Binder design against a Nonomuraea STAS domain

A histidine, able both to hydrogen-bond and to offer a flat ring for contact, sits beside a nonpolar patch on the target, a STAS domain-containing protein from Nonomuraea. The binder is a helical miniprotein of 74 residues. All structures and outcomes here are computed, not measured, with each effect judged by comparing the scores of predicted interfaces.

Target sequence: MRSGLRIDTIRHLHCTVLRASGDLDHAGRERFSSCLNAVWNWSQGPVLVFDLGDLDFYDSSVIGVLAMAMQRMEDEDADGRIIVVRPSRHLLEVLRLTDLLSRVELRGSVEEAVAELTLEAEAPATCSRSSRRR

Starting binder: MSSEKQVEKVIKKLREELKESSGPEEELELLRDAMDVIEFFIDMAKERGDDPEEIEKLENKYNELKEEYDRKAQ

Predicted complex (target, then binder):
Amino acid sequence: MRSGLRIDTIRHLHCTVLRASGDLDHAGRERFSSCLNAVWNWSQGPVLVFDLGDLDFYDSSVIGVLAMAMQRMEDEDADGRIIVVRPSRHLLEVLRLTDLLSRVELRGSVEEAVAELTLEAEAPATCSRSSRRR
Amino acid sequence: MSSEKQVEKVIKKLREELKESSGPEEELELLRDAMDVIEFFIDMAKERGDDPEEIEKLENKYNELKEEYDRKAQ
């Protein structure tokens, strides 16, 4: 029996968006993990944008999904970024209680995140990620 | 940091916030948030194969909060 979780993946030039809607529970965590694995190499870094604003329900599984992505980035010594957009008040409190809030970037919308990533990619070297190549 | 220490930290913060809550709806939200975080730490402890007796202590703390939640929600 599958949960009521829907995951849409969208490939952008500078990031990958994973948009979740419905219910994210223990049954949905495994499916979310499979989606994450499938899109891991779609962006350089990777740069992962989790759009969680349409979730009707979530429990500890949202923490597990984010922690799994963080762990993989550490294991691969990846220079990755995790961006969460449209976090609910409840999600923000959960992130704060687990001390994950400092390990993710927060934005109000996918559009905001994409625009900032585009500006970073087009900016002079002093304002871009190119400084990390050194 | 052990799961027990992390759960104690969550409960301490929950109790501080409950003292300052603006009403029953916020109290239910705070309880649910803390329960979700404690459940995460229990799941991690089980995946690591931690001592079942220590996991039971964490589950007892979760259940205490769940009973409190259920009473307030009625």
């Amino acid at each position: 029996m599958r949960s009521g979780l829907r995951i849409d993946t969208i490939r952008h030039l500078h990031c990958t968006v994973l948009r979740a809607s419905g219910d994210l529970d223990h049954a949905g965590r495994e499916r979310f993990s499979s989606c994450l694995n499938a899109v891991w190499n779609w962006s350089q870094g990777p740069v992962l944008v989790f759009d969680l604003g349409d979730l009707d329900f979530y429990d500890s599984s949202v923490i597990g999904v984010l922690a799994m992505a963080m762990q993989r980035m550490e294991d691969e010594d990846a220079d990755g970024r995790i961006i969460v957009v449209r976090p609910s008040r409840h999600l923000l409190e959960v992130l704060r209680l687990t001390d994950l809030l400092s390990r993710v970037e927060l934005r109000g919308s996918v559009e905001e995140a994409v625009a900032e990533l585009t500006l970073e990619a087009e900016a002079p070297a002093t304002c871009s990620r190119s400084s990390r190549r050194r | 940091m052990s799961s027990e220490k992390q759960v104690e930290k969550v409960i301490k913060k929950l109790r501080e916030e409950l003292k300052e809550s603006s009403g029953p709806e916020e109290e239910l939200e705070l309880l649910r948030d803390a329960m979700d975080v404690i459940e995460f730490f229990i799941d991690m402890a089980k995946e690591r194969g931690d001592d079942p007796e220590e996991i039971e202590k964490l589950e007892n703390k979760y259940n205490e909060l769940k009973e409190e939640y259920d009473r307030k929600a009625q």

The target's site includes the helical residues H90, E93, V94, R96, L97 and T98, the loop residue D99, and a helical stretch holding S60, I63, G64 and A67. Replacements are always in the binder. Each mutant is built on and compared with the baseline, the best design up to that point.

1. What does D33K do, reversing the charge of a residue on the binder's second helix that rests against the target's H90 and E93? Prediction: The mutant is inferior by the score. It cannot be placed reliably on the target, so any pairing with E93 is unconfirmed. Lysine may be too long for this spot.

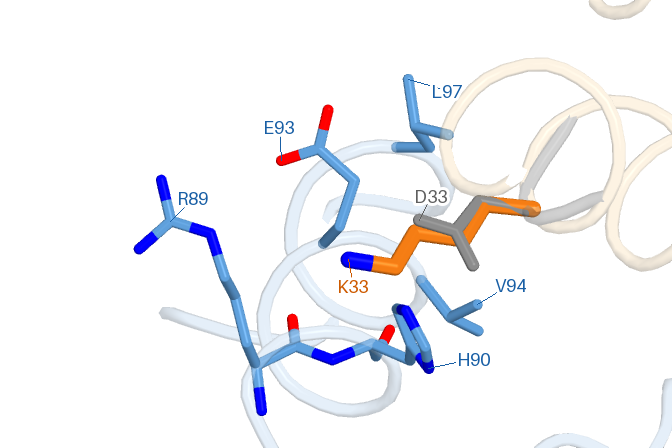
D33K overlaid on the earlier pose near H90 and E93, with the old side chain gray, the new one orange and target residues blue. Only one of the repeated predictions is pictured each time, with dashes for its possible hydrogen bonds; only those that persist from model to model count as bonds in the text.

2. How does K9H/V37Q fare, given that K9 on the first helix forms a salt bridge with the target's D99, and V37 on the second contacts its V94, L97 and T98? Prediction: The pair is computed to be unfavorable, and its position on the target is uncertain. Histidine is mostly uncharged, and glutamine brings a polar amide to a largely nonpolar patch. Either could be responsible.

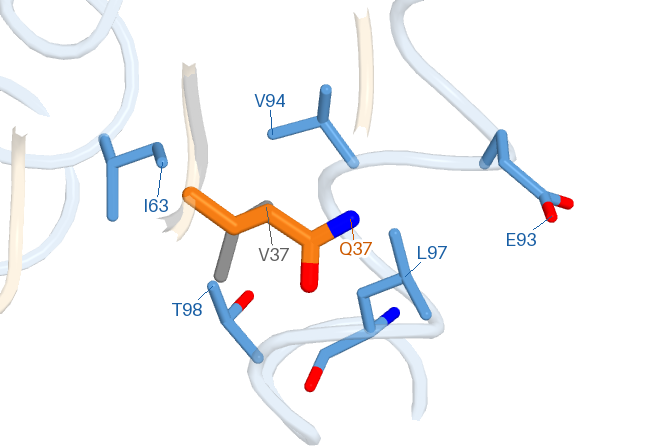
V37Q overlaid on the earlier pose, with the target's V94, L97 and T98.

3. What comes of L14I/E54L, on the first and third helices, where neither original residue keeps steady contact with the target? Prediction: This mutant is predicted to bind far more tightly and becomes the baseline. I14 reaches the target's L97, while L54 stays out of the interface. The binder's E29 gains a salt bridge with R89, and its F40 meets A67. The helices may seat better, though neither replacement can be credited alone.

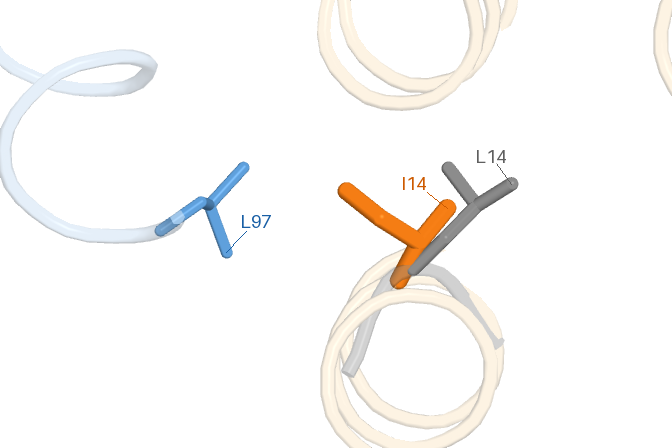
L14I beside the target's L97.

4. What happens with D43L, which replaces a second-helix aspartate that hydrogen-bonds to the target's H26? Prediction: Weaker binding is expected. Leucine leans on the target's R29 but cannot make the hydrogen bond, and the distant K9 bridge to D99 is lost too. This polar edge probably suits a carboxylate better than a hydrocarbon.

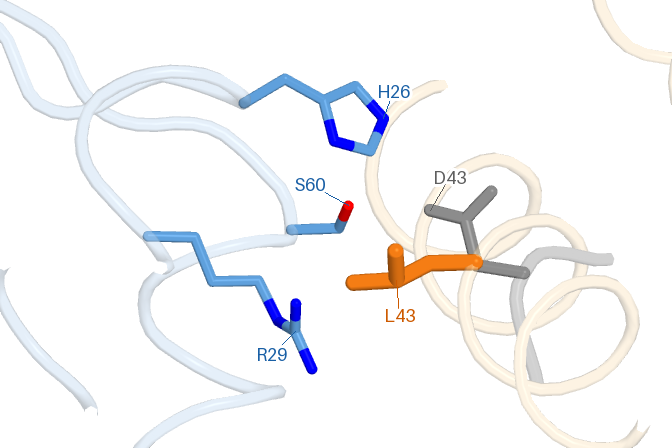
D43L with the target's H26, R29 and S60.

5. How does D33F compare, now that D33 bridges to the target's R89, hydrogen-bonds to H90 and lies against the like-charged E93? Prediction: It is far inferior by the score. The binder shifts, bringing the ring against Y58, S60, H90 and V94. Its E17 and E29 lose their bridges to R96 and R89, and its D36 loses a hydrogen bond to H90. The bulky ring seems to find room only by disrupting these polar links.

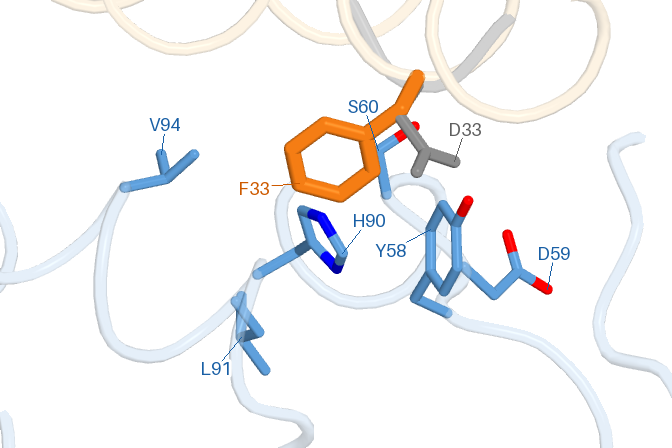
D33F near the target's Y58, S60, H90 and V94, with the old binder overlaid on the new pose.

6. What is the effect of F40E/D43N, where F40 on the second helix covers the target's I63, G64, A67 and T98, and D43 bonds to H26? Prediction: The mutant is predicted to bind more weakly. E40 bonds to H26, bridges to R29 and touches S60 and I63, while N43 keeps the H26 bond. The new polar links may not repay the lost nonpolar cover or the missing charge at 43.

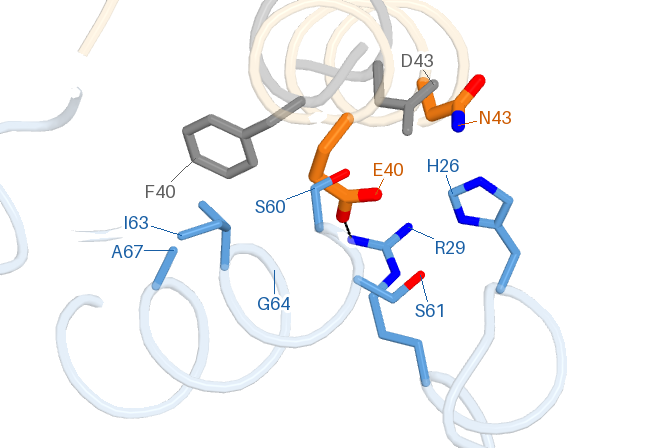
F40E/D43N among the target's H26, R29, S60 and I63.

7. Where does E29L/F40D lead, replacing both the second-helix glutamate paired with the target's R89 and the ring over I63 and G64? Prediction: The score is about level, and the baseline stays. L29 makes no lasting contact, and D40 lies by D59, hydrogen-bonding to the side chain and backbone of S60. The binder shifts, gaining a bridge from its D33 to R96 but losing that from K9 to D99. The new arrangement may offset the losses.

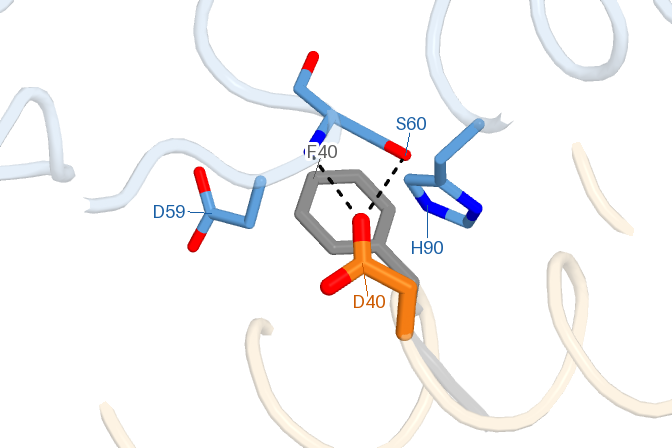
F40D near the target's D59 and S60, with the old binder overlaid on the new pose.

8. What follows from D33R/D36L, when both aspartates hydrogen-bond to the target's H90, D33 also bridges to R89, and D36 touches D59? Prediction: The computed effect is unfavorable. R33 lies along E93 and L97, and L36 contacts Y58, D59, S60, I63 and V94. Neither bonds to H90, and the bridges from the binder's E17 and E29 disappear. Wider contact apparently does not make up for those polar interactions.

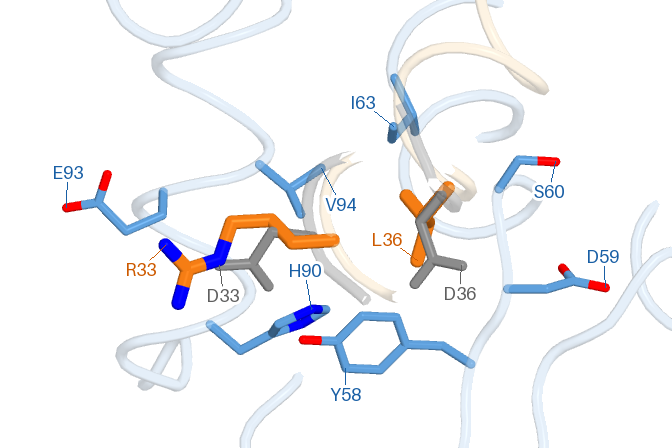
D33R/D36L with the target's Y58, S60, H90, E93 and V94.

9. What about I14Y/D33E, enlarging both the residue that touches the target's L97 and the one set among R89, H90 and E93? Prediction: Binding is predicted to be much weaker, with no dependable placement of the binder. Glutamate preserves the charge at 33, so crowding at one or both positions is a plausible cause.

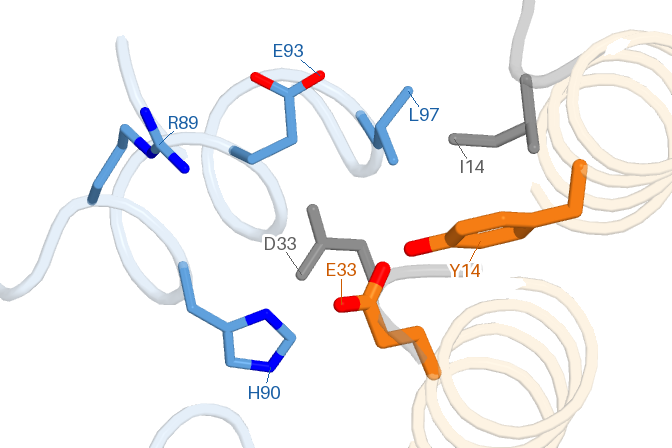
I14Y/D33E with the target's R89, H90, E93 and L97.

10. What does F40Y change by adding a hydroxyl to the ring that contacts the target's I63, G64, A67 and T98? Prediction: The replacement is about neutral by the score and is not kept. Tyrosine stays over I63 and G64 but leaves A67 and T98. The hydroxyl seems tolerated without adding anything useful.

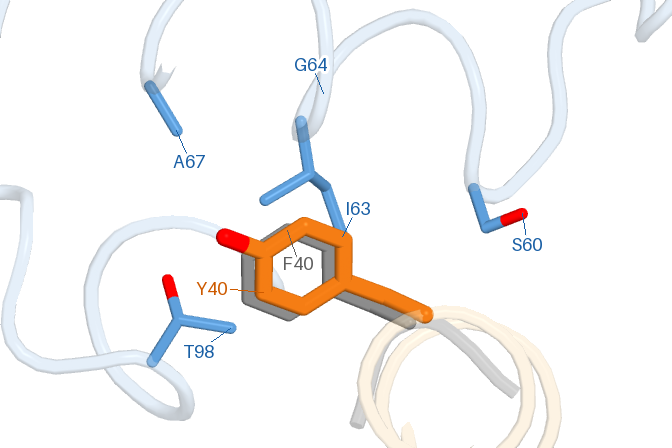
F40Y with the target's I63, G64, A67 and T98.

11. How does E29K turn out, swapping the charge of the residue bridged to the target's R89? Prediction: It is computed to be strongly unfavorable, and no trustworthy complex emerges. Lysine would turn attraction to R89 into repulsion, which may explain why it fares worse than the uncharged leucine in mutant 7.

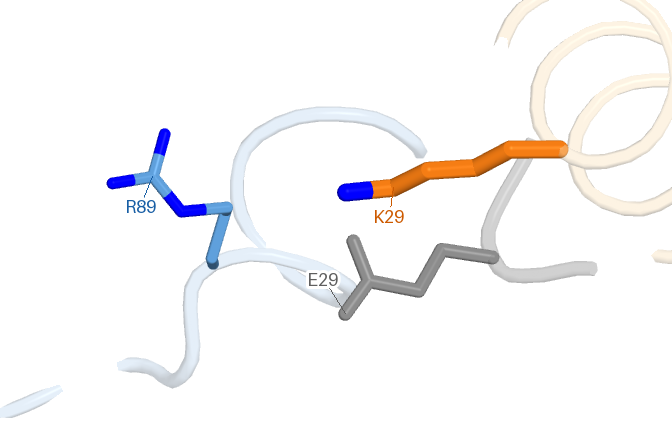
E29K beside the target's R89.

12. What results from V37Y/D43S, with V37 facing the target's V94, L97 and T98, and D43 bonded to H26? Prediction: The pair is far inferior by the score, leaving the binding arrangement unresolved. Tyrosine may overfill the space at 37, and serine removes the charge at 43. Their effects cannot be separated.

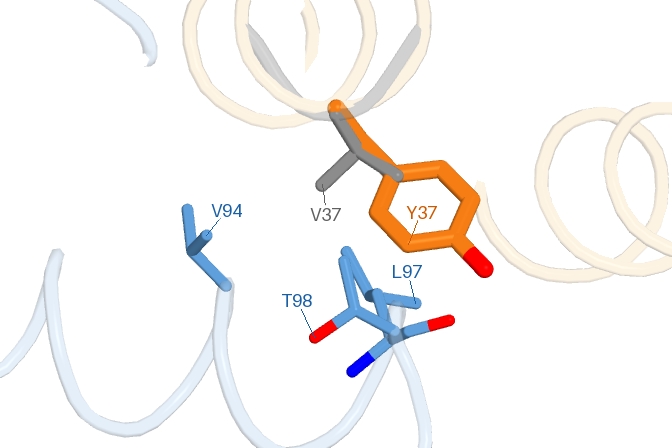
V37Y overlaid on the earlier pose, with the target's V94, L97 and T98.

13. What does V10A/R32Q do, where V10 on the first helix grazes the target's L97 and R32 on the second hydrogen-bonds to the backbone of Y58? Prediction: Predicted binding is essentially unchanged, so the baseline stands. A10 settles against L97, while Q32 only brushes H90. Either these contacts matter little or a gain cancels a loss.

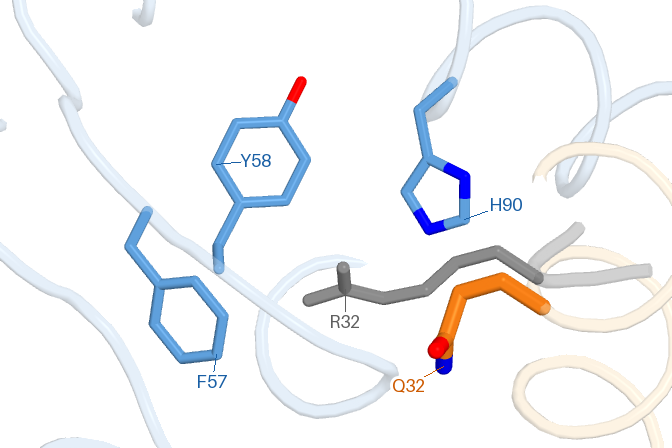
R32Q with the target's F57, Y58 and H90.

14. How does K13M fare, given that this first-helix lysine lies against the target's L97 and close to the like-charged R96? Prediction: Much weaker binding is expected, and the binder's placement becomes uncertain. Those contacts do not explain it, since methionine should relieve repulsion and suit leucine. The lysine's charge may serve the nearby acidic D99.

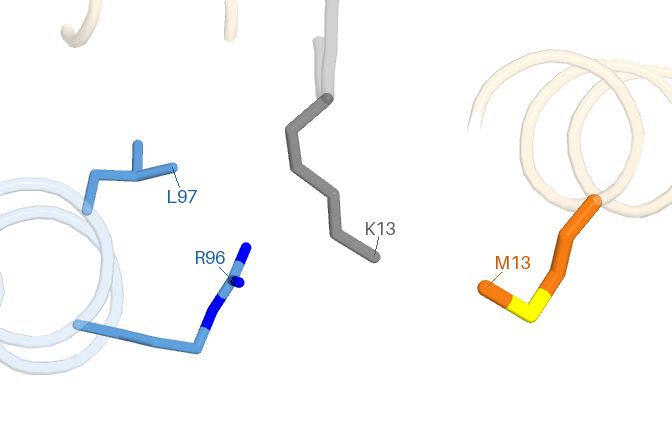
K13M overlaid on the earlier pose, with the target's R96 and L97.

15. What happens when E29N puts a shorter, neutral amide in place of the salt bridge to the target's R89? Prediction: The mutant is inferior by the score. N29 still touches R89 but has no charge to pair with it. The bridge probably helps in this pose, although the shifted mutant 7 manages without it.

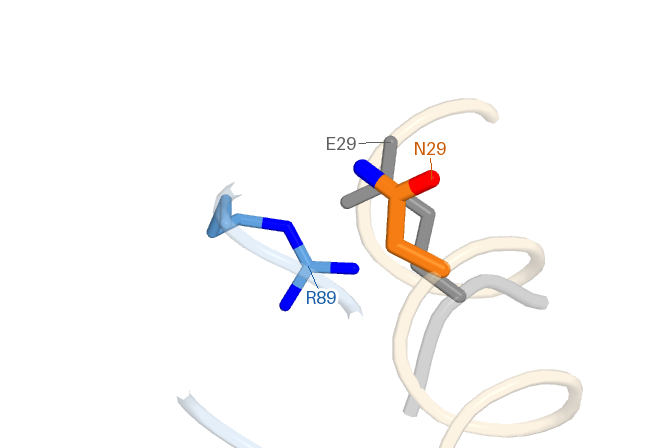
E29N beside the target's R89.

16. What is the effect of E17S, at a first-helix glutamate that bridges to the target's R96 while sitting near the acidic E93? Prediction: It is computed to be favorable and joins the baseline. Serine hydrogen-bonds to R96, and the binder's K13 gains a bond to the R96 backbone, though F40 leaves A67. Serine likely keeps a useful polar link while ending the repulsion from E93.

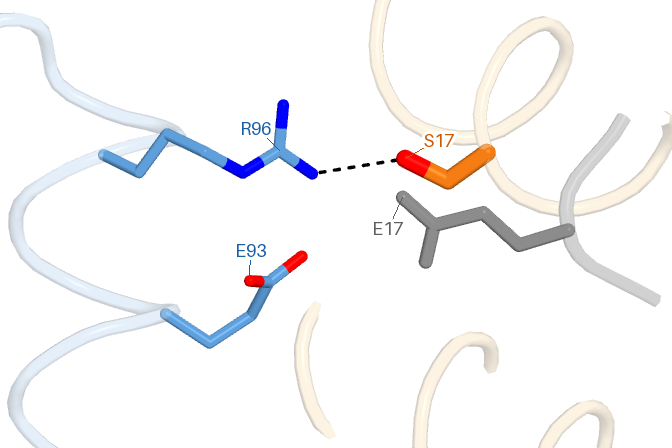
E17S with the target's E93 and R96.

17. How does D43I compare, given that D43 has no steady target contact in the current baseline? Prediction: The mutant is predicted to bind far more weakly. I43 only skims R29, S60 and S61, while the binder's K9 loses D99 and its K13 loses R96 and L97. The binder's E39 also nears the like-charged D59. As with leucine, a nonpolar residue here seems to unsettle the other end of the interface.

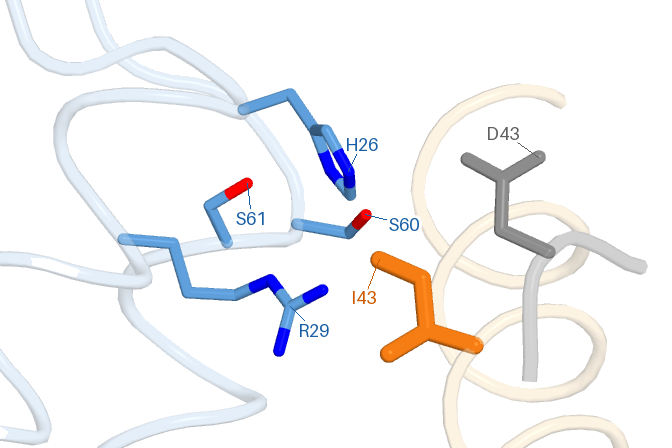
D43I with the target's H26, R29, S60 and S61.

18. What comes of D33P/V37A, where D33 engages the target's R89, H90 and E93, and V37 contacts V94, L97 and T98? Prediction: The pair is superior by the score and is kept. P33 rests against H90 and E93, and A37 against L97. The binder's R32, D36 and E39 gain contact with H90, V94 and S60 respectively, while K13 and I14 lose contacts. Compact side chains may let the second helix sit closer, and proline removes a negative charge beside E93, but neither replacement is tested alone.

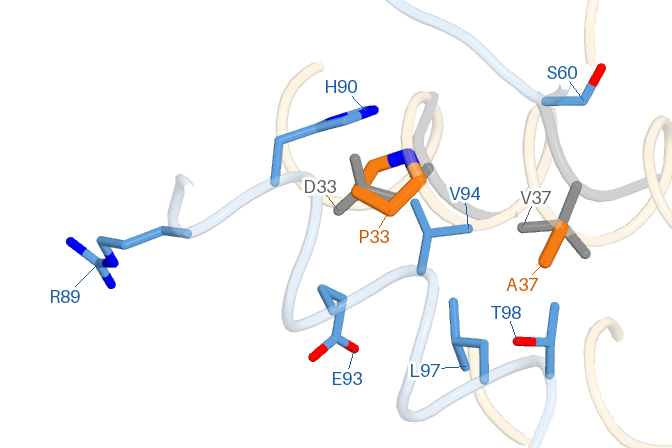
D33P/V37A with the target's H90, E93, V94 and L97.

The best design overall is L14I/E17S/D33P/V37A/E54L, which is predicted to bind far more tightly than the start and has a confidently modelled interface.

Final binder: MSSEKQVEKVIKKIRESLKESSGPEEELELLRPAMDAIEFFIDMAKERGDDPELIEKLENKYNELKEEYDRKAQ

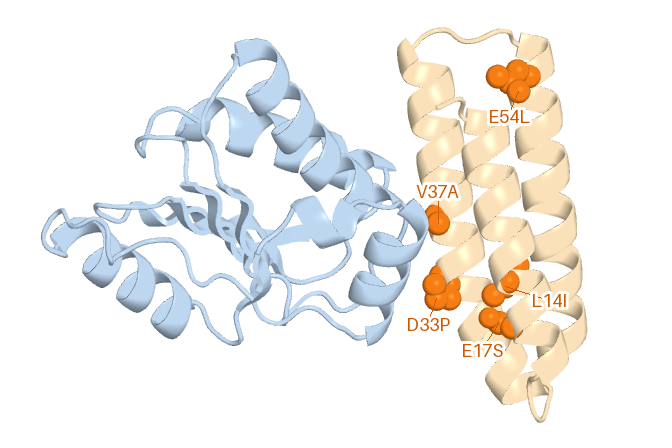
The final complex, with the target pale blue, the binder pale orange and side chains that differ from the start as orange spheres.

For this target, the predictions favor a binder whose second helix carries most of the interface. Its F40 covers the target's I63, G64, A67, T98 and L100, with F41 against T98 and A37 against L97. Tyrosine serves about equally at 40, whereas aspartate holds level only in a shifted double mutant. Compact residues are preferred at 33 and 37, where every mutant with a larger side chain scores worse.

Around this center, the predictions favor polar partners: the binder's D36 for H90, K9 for D99, and D43 for R29 and S60. They also favor serine at 17, near E93 and R96, and keeping I14 and L54 together. K13 and E29 are best retained, although neither is a steady contact in the final model. The changes to avoid are bulk at 33 or 37, a nonpolar residue at 43, methionine at 13, and a positive charge at 29 facing the target's R89.